Minibinder design against an ATP-cone domain from a marine sediment metagenome

The target is an ATP-cone domain-containing protein from a marine sediment metagenome, and the sequence used may be just one domain of it. Its site is a broad, largely helical surface that mixes hydrophobic and charged side chains. The binder is a helical miniprotein of 90 residues.

Target sequence: MSDKKKSKVSVLHKVVRKVFKAKTIDEARNFIRECLESSKINEEDKQTMLDEITQITTLEKIHQYISNAILAYEGDRVI

Starting binder: SPELRRAADNVERALRANDYEATSRAAERLFDLLDEAEEDEEEDDEAIRSFLFGPGEPSYKERLAAAKSPEDNLKRVFRAVIAEARRLAQ

In silico complex, binder last:
Amino acid sequence: MSDKKKSKVSVLHKVVRKVFKAKTIDEARNFIRECLESSKINEEDKQTMLDEITQITTLEKIHQYISNAILAYEGDRVI
Amino acid sequence: SPELRRAADNVERALRANDYEATSRAAERLFDLLDEAEEDEEEDDEAIRSFLFGPGEPSYKERLAAAKSPEDNLKRVFRAVIAEARRLAQ
């Protein structure tokens, strides 16, 4: 009971905090790129996302982008 | 922790006002408090980075096309963080 799903929720919240604490768009973009490069996503989608984040110029839009990606992958399971 | 509860309430108030800049500003304090509250849990940065975008049967493009609006999903993420903070503040 007490050790149930703490690790998944905790990791998600830490990812959110790291991306959302970035003070510049470059900082946020770099963290997302590092996540993509270490992920198991197929190379075609990885390159698509890498290209898309270079076109995003505001912190609000990059926060929207990553939030949408997280929920598309994890669904309502973590929310 | 009354500081953590107050920080969560501040984020929710700004979120309800649909004011992203106020929400983001309030969230900085909340995130700092959450980091302090989880001081003992040193998550490996590699594990955090590899958590996103795990292996997917439908492509990321297909999953994104099925996703709801990015604005709504940003609010959902903020609400999830608020809920977790309130649990920890008990």
């Amino acid at each position: 009971m007490s050790d149930k799903k703490k690790s998944k929720v905790s990791v998600l919240h830490k990812v959110v905090r790291k991306v959302f604490k970035a003070k510049t768009i470059d900082e946020a973009r770099n963290f997302i790129r590092e996540c993509l490069e270490s992920s198991k996503i197929n190379e075609e989608d990885k390159q698509t996302m890498l290209d898309e984040i270079t076109q995003i110029t505001t912190l609000e839009k990059i926060h929207q982008y990553i939030s949408n990606a997280i929920l598309a992958y994890e669904g309502d399971r973590v929310i | 922790s009354p500081e953590l509860r107050r920080a969560a309430d501040n984020v929710e108030r700004a979120l309800r006002a649909n004011d992203y800049e106020a929400t983001s500003r309030a969230a900085e304090r909340l995130f700092d408090l959450l980091d302090e509250a989880e001081e003992d849990e040193e998550e490996d940065d590699e594990a955090i980075r590899s958590f996103l975008f795990g292996p997917g049967e439908p492509s990321y493009k297909e999953r994104l096309a099925a996703a709801k609006s990015p604005e709504d999903n940003l609010k959902r993420v903020f609400r999830a963080v608020i809920a977790e903070a309130r649990r920890l503040a008990q």

Every structure and outcome here is computed, with effects on binding inferred from models of the complex and nothing measured. Each mutant is built on and compared with the template, the best design up to that point. All substitutions are in the binder.

F51Y+G54Q+A80M is favored by the calculation over the starting design. In helix 3, Y51 stays against target V11 and L12, adds V15, and turns a packing contact with E74 into a hydrogen bond. The loop glycine at 54 only grazes the target, whereas glutamine rests on target Y73. In helix 5, M80 trades target I79 for L12 and V78. Each larger side chain plausibly fills more of the interface, but none can be credited alone. This mutant becomes the template.

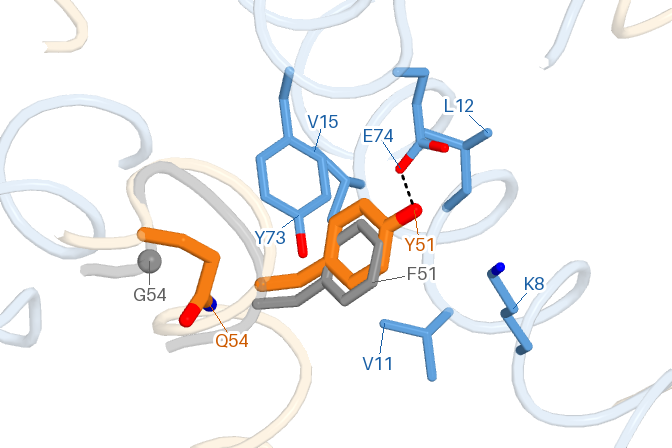
F51Y and G54Q with target K8, V11, L12, V15, Y73 and E74, with old side chains in gray, new ones in orange and target residues in blue. The close-ups each come from a single predicted structure, whose polar contacts are dashed; only those that persist from model to model count as bonds in the text.

Y60W+K61P outperforms the template in silico. Both positions lie in helix 4. W60 keeps the tyrosine's contacts with target M49, A69 and Y73 and extends to I41 and A72, while P61 adds target M49 to the lysine's D45 and T48. The broader ring probably covers this hydrophobic patch more fully, and proline may steady the start of the helix, though their effects are not separated. Both are carried forward.

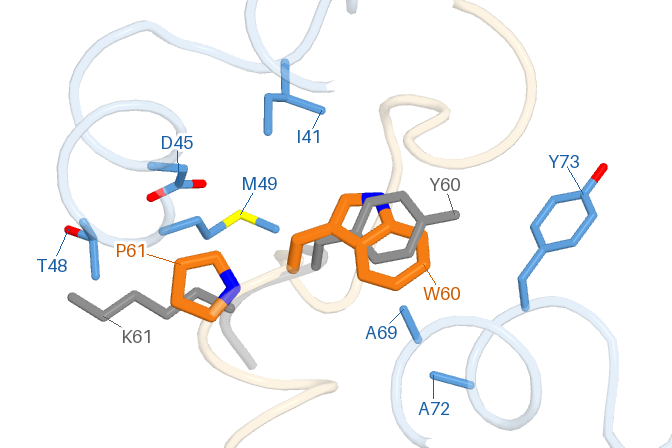
Y60W and K61P with target I41, D45, T48, M49, A69, A72 and Y73.

L64V scores below the template. Valine at this helix 4 position touches the same target residues as leucine, Y65, N68 and A69, so the local contacts do not explain the drop. A shorter, β-branched side chain may fit less snugly or suit the helix less well.

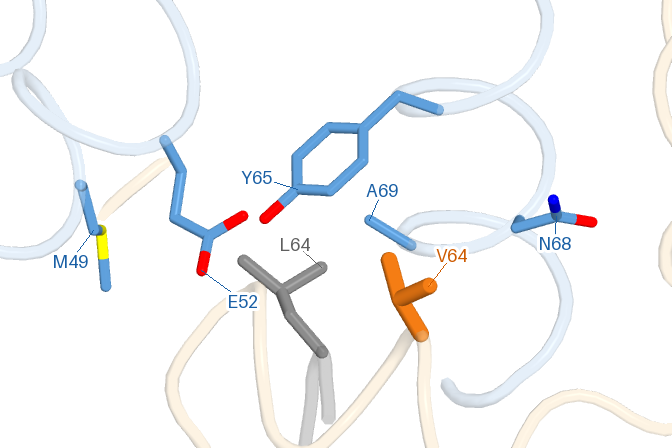
L64V with target M49, E52, Y65, N68 and A69.

Y20A is predicted to be deleterious. From helix 2, the tyrosine lies against target E60 and hydrogen-bonds to target H63, while alanine makes no lasting contact. The likely cost is the loss of both the ring's reach and its polar tip.

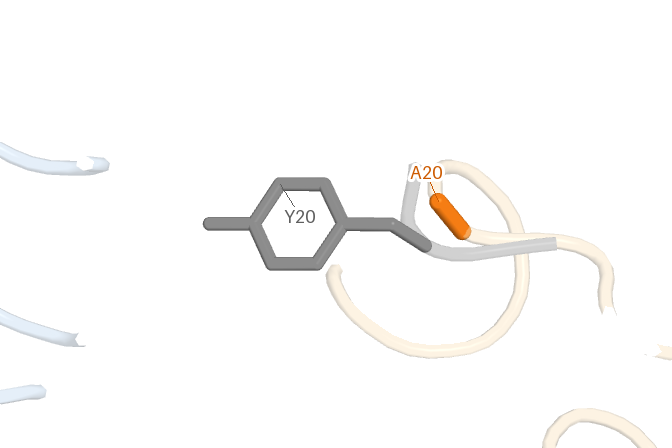
Y20A with the old binder superimposed on the new pose and no target residue near enough to draw.

E38W is predicted to be neutral. The helix 2 glutamate forms a salt bridge with target R17, and tryptophan replaces this with packing against target S10, H13 and R17. Added surface contact seems to offset the lost charge pair, and the template keeps E38.

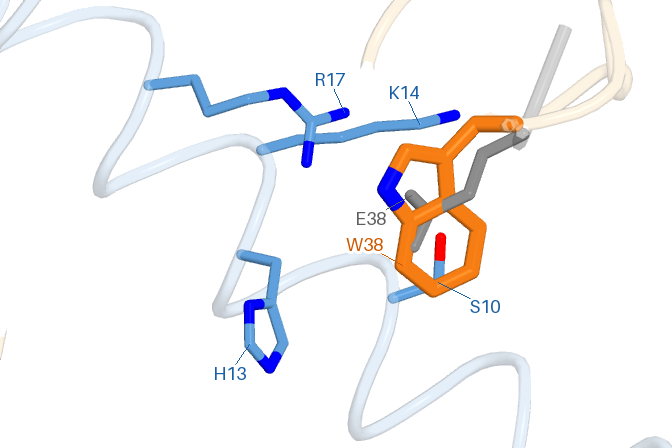
E38W with target S10, H13, K14 and R17.

W60F underperforms in silico. Phenylalanine retains target M49, A69 and Y73 but no longer reaches I41 or A72. As a single substitution, it supports the inference that the size of the indole matters here and that aromatic character alone is not enough.

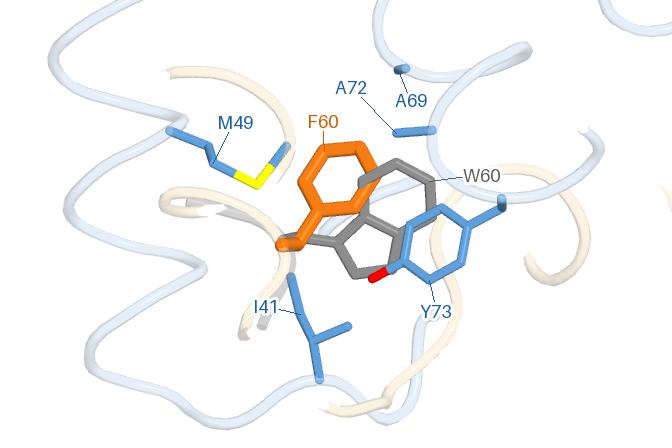
W60F with target I41, M49, A69, A72 and Y73.

Y20I is disfavored by the calculation. Isoleucine holds neither target E60 nor H63, and the salt bridge from binder E28 to target K23 also disappears. Aliphatic bulk appears to be a poor replacement for a long side chain that can hydrogen-bond.

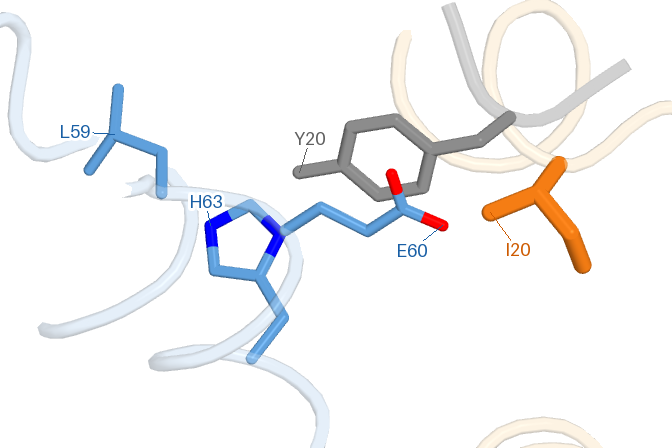
Y20I with target L59, E60 and H63.

R49K is predicted to be tolerated, with no clear gain. In helix 3, arginine sits against target E34 and C35. Lysine keeps both, adds target F31 and forms a salt bridge with E34, while binder E43 loses its own with target K14. Either long, basic side chain seems to serve beside the target's glutamate, and R49 stays.

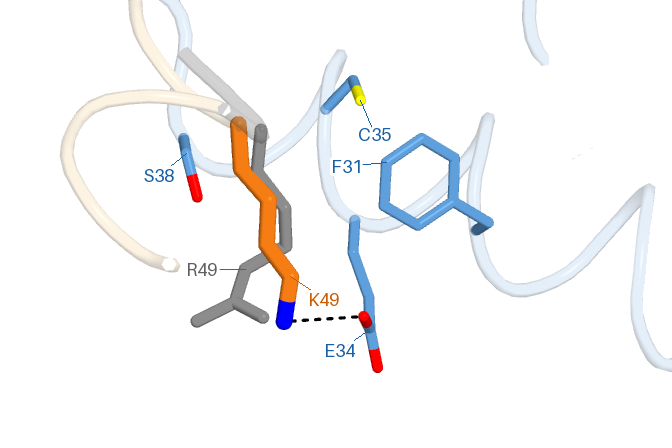
R49K with target F31, E34, C35 and S38.

Y20P scores far below the template. Like alanine and isoleucine, proline gives up target E60 and H63. Further along helix 2, binder E28 loses target K23 and binder L34 loses target R17. Proline lacks a backbone NH and may disturb this helix, which would account for the larger penalty.

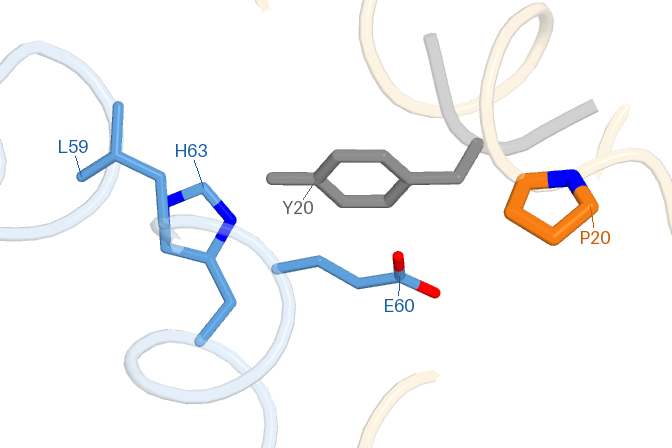
Y20P with target L59, E60 and H63.

F31E+E38D+F78W is predicted to be damaging. Binder F31, in helix 2, lies across target R17, F20 and K21. Glutamate there loses F20 and forms no salt bridge with either basic residue. D38 keeps the charge pair with target R17 and adds one with K14, while W78 in helix 5 meets target F20 as phenylalanine does. Lost aromatic packing at 31 is a plausible cause, but it is not isolated.

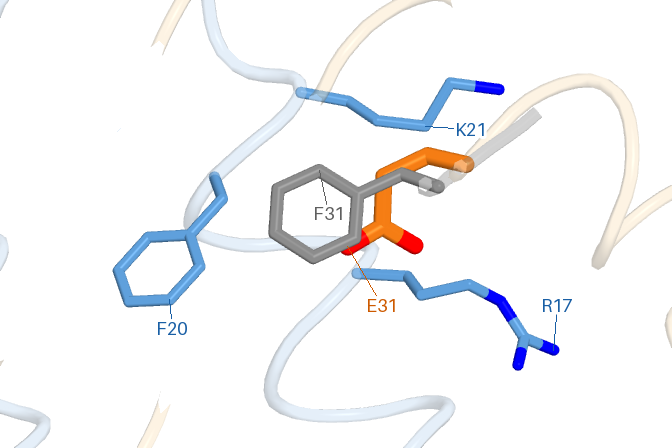
F31E with target R17, F20 and K21.

E41G+W60Y+L64I underperforms the template in silico. Glycine removes the hydrogen bond from loop residue 41 to target S10 and may loosen the loop. Y60 keeps most of the tryptophan's partners but misses target A72, and I64 contacts the same residues as leucine. The result fits the preferences suggested for W60 and L64, although any of the three substitutions could be responsible.

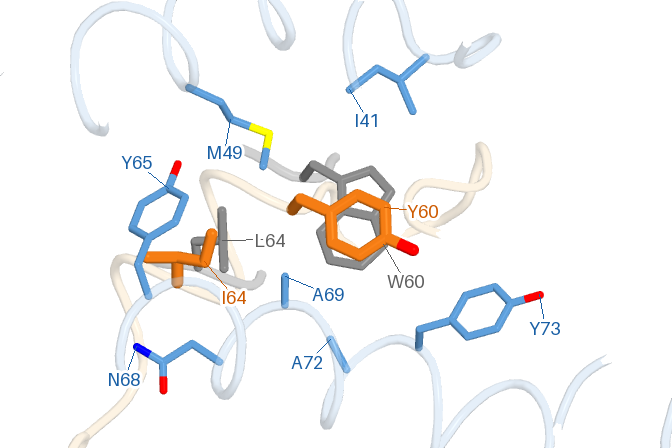
W60Y and L64I with target I41, M49, Y65, N68, A69, A72 and Y73.

F78S+R87Y is strongly disfavored by the calculation. Serine at 78 loses the ring's contact with target F20, while position 87, also in helix 5, has no stable target contact as either arginine or tyrosine. That makes the missing aromatic ring the likelier cause, though an indirect effect of R87Y cannot be excluded.

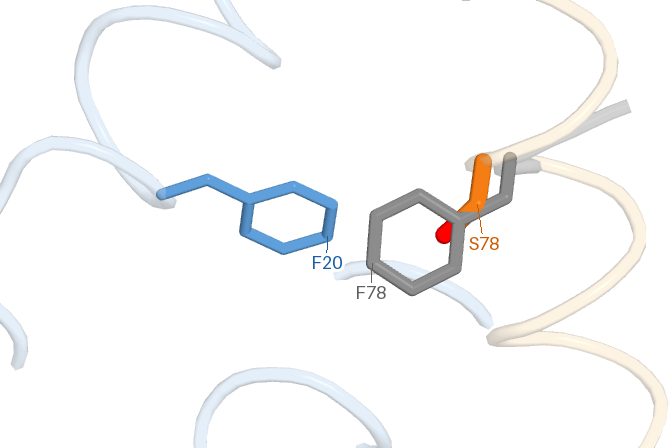
F78S with target F20.

N73L is predicted to be severely deleterious. The helix 5 asparagine nestles against target S67 and L71 and hydrogen-bonds to target N68. With leucine, the complex cannot be modelled reliably, so its new contacts are unknown. Leucine is similar in size but cannot hydrogen-bond through its side chain, which suggests that the amide helps to position the binder.

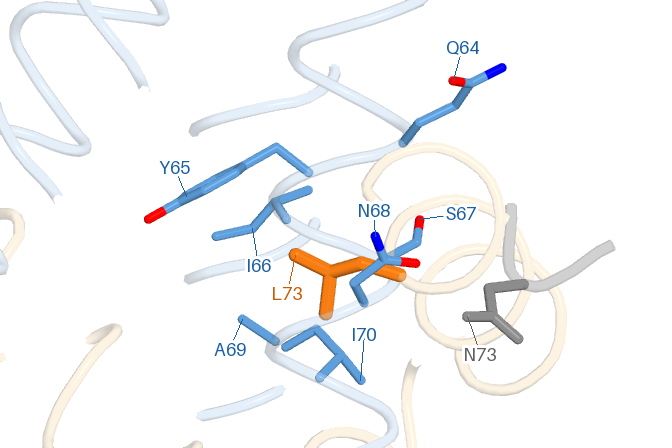
N73L superimposed on the earlier design's pose, with target residues Q64 through I70.

E38D+W60Y+P70I scores below the template. D38 preserves the salt bridge with target R17. Y60 gives up target I41, A69 and A72, instead hydrogen-bonding to E52 and Y65 and making a backbone hydrogen bond with D45. In helix 5, I70 loses the proline's contact with target Q64. The new polar bonds apparently do not repay the lost packing, but the cost cannot be assigned to one substitution.

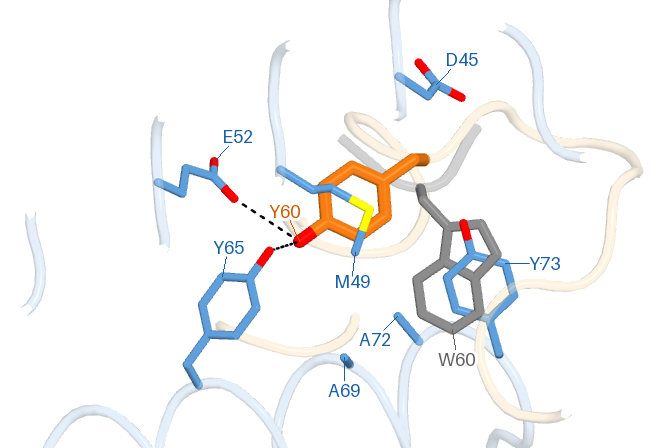
W60Y with target D45, M49, E52, Y65, A69, A72 and Y73.

F78Y is predicted to be advantageous. Tyrosine rests on target F20 just as phenylalanine does, and no new hydrogen bond appears, so the contacts leave the gain unexplained. The hydroxyl may simply suit a partly exposed position while the ring preserves the packing. Y78 joins the template.

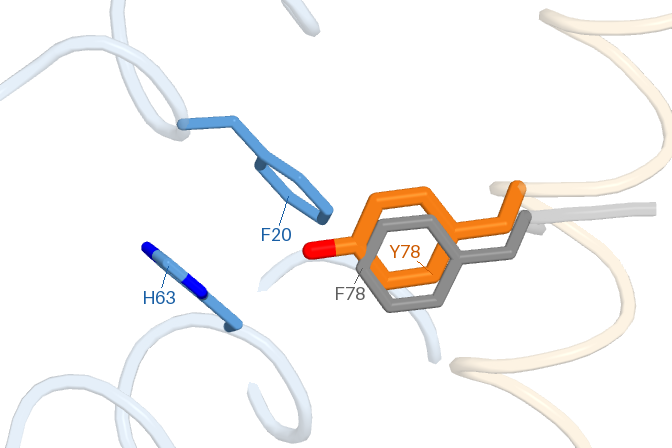
F78Y with target F20 and H63.

R49L+W60P+V81M is disfavored by the calculation. L49 keeps target C35 and gains target F31 but leaves E34. P60 holds only target I41 and M49, abandoning A69, A72 and Y73. In helix 5, M81 engages target H13, V16 and R17, where valine just brushes the first two. Losing the indole probably outweighs that gain, though the combination hides what M81 would do alone.

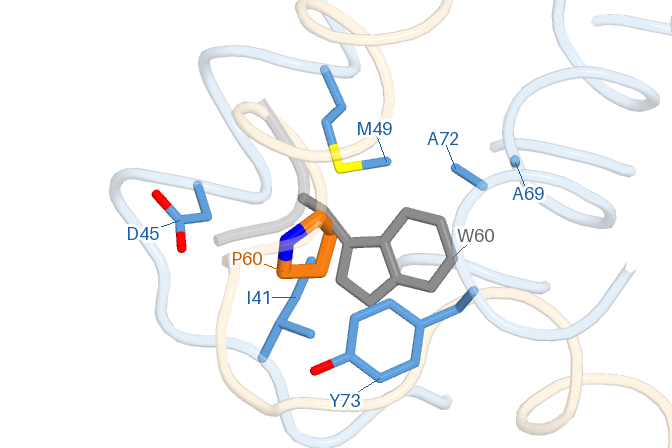
W60P with target I41, D45, M49, A69, A72 and Y73.

L64R+P70Y+L74M is predicted to be damaging. R64 forms a salt bridge with target E52 but leaves the surface of M49, Y65, N68 and A69 that leucine covers. Y70 keeps target Q64, adds Y65 and hydrogen-bonds to N68. In helix 5, M74 retains target H63 and Q64 but loses F20. Hydrophobic packing again seems worth more than new polar contacts, with the individual effects unresolved.

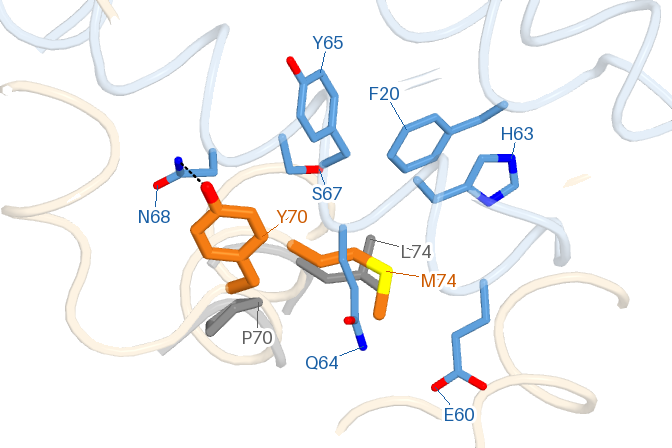
L74M and P70Y with target F20, E60, H63, Q64, Y65, S67 and N68.

The best design overall carries F51Y+G54Q+Y60W+K61P+F78Y+A80M. It scores far above the starting design, and its interface is predicted with confidence.

Final binder: SPELRRAADNVERALRANDYEATSRAAERLFDLLDEAEEDEEEDDEAIRSYLFQPGEPSWPERLAAAKSPEDNLKRVYRMVIAEARRLAQ

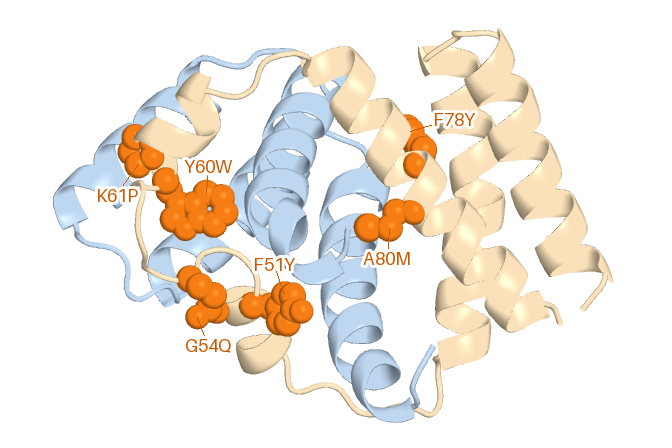
The final complex, with the target in pale blue, the binder in pale orange and side chains that differ from the start as orange spheres.

Against this target, the predictions favor broad hydrophobic coverage alongside a few well-placed hydrogen bonds. Single substitutions give the firmest guidance. The binder does best with asparagine at 73 facing target N68, tyrosine at 20 reaching target E60 and H63, tryptophan at 60 spanning target I41, M49, A69, A72 and Y73, leucine at 64 beside target Y65, and tyrosine at 78 on target F20.

The evidence is less direct for binder F31 and L74, which also meet target F20, and for Y51, Q54, P61 and M80, which arrive only in combination. Binder I48, L52, F53 and V77 supply further hydrophobic contact, and binder D32 and D35 pair with the basic patch of target R17 and K21, but none of these is varied. There is room for choice at 38, where glutamate and tryptophan fare alike, and at 49, where arginine and lysine do.

The calculations argue most strongly against leucine at 73, proline at 20 and, less directly, removing the ring at 78. They also discourage aliphatic residues at 20, smaller side chains at 60, β-branched ones at 64, and combinations that give up hydrophobic packing for extra salt bridges or hydrogen bonds.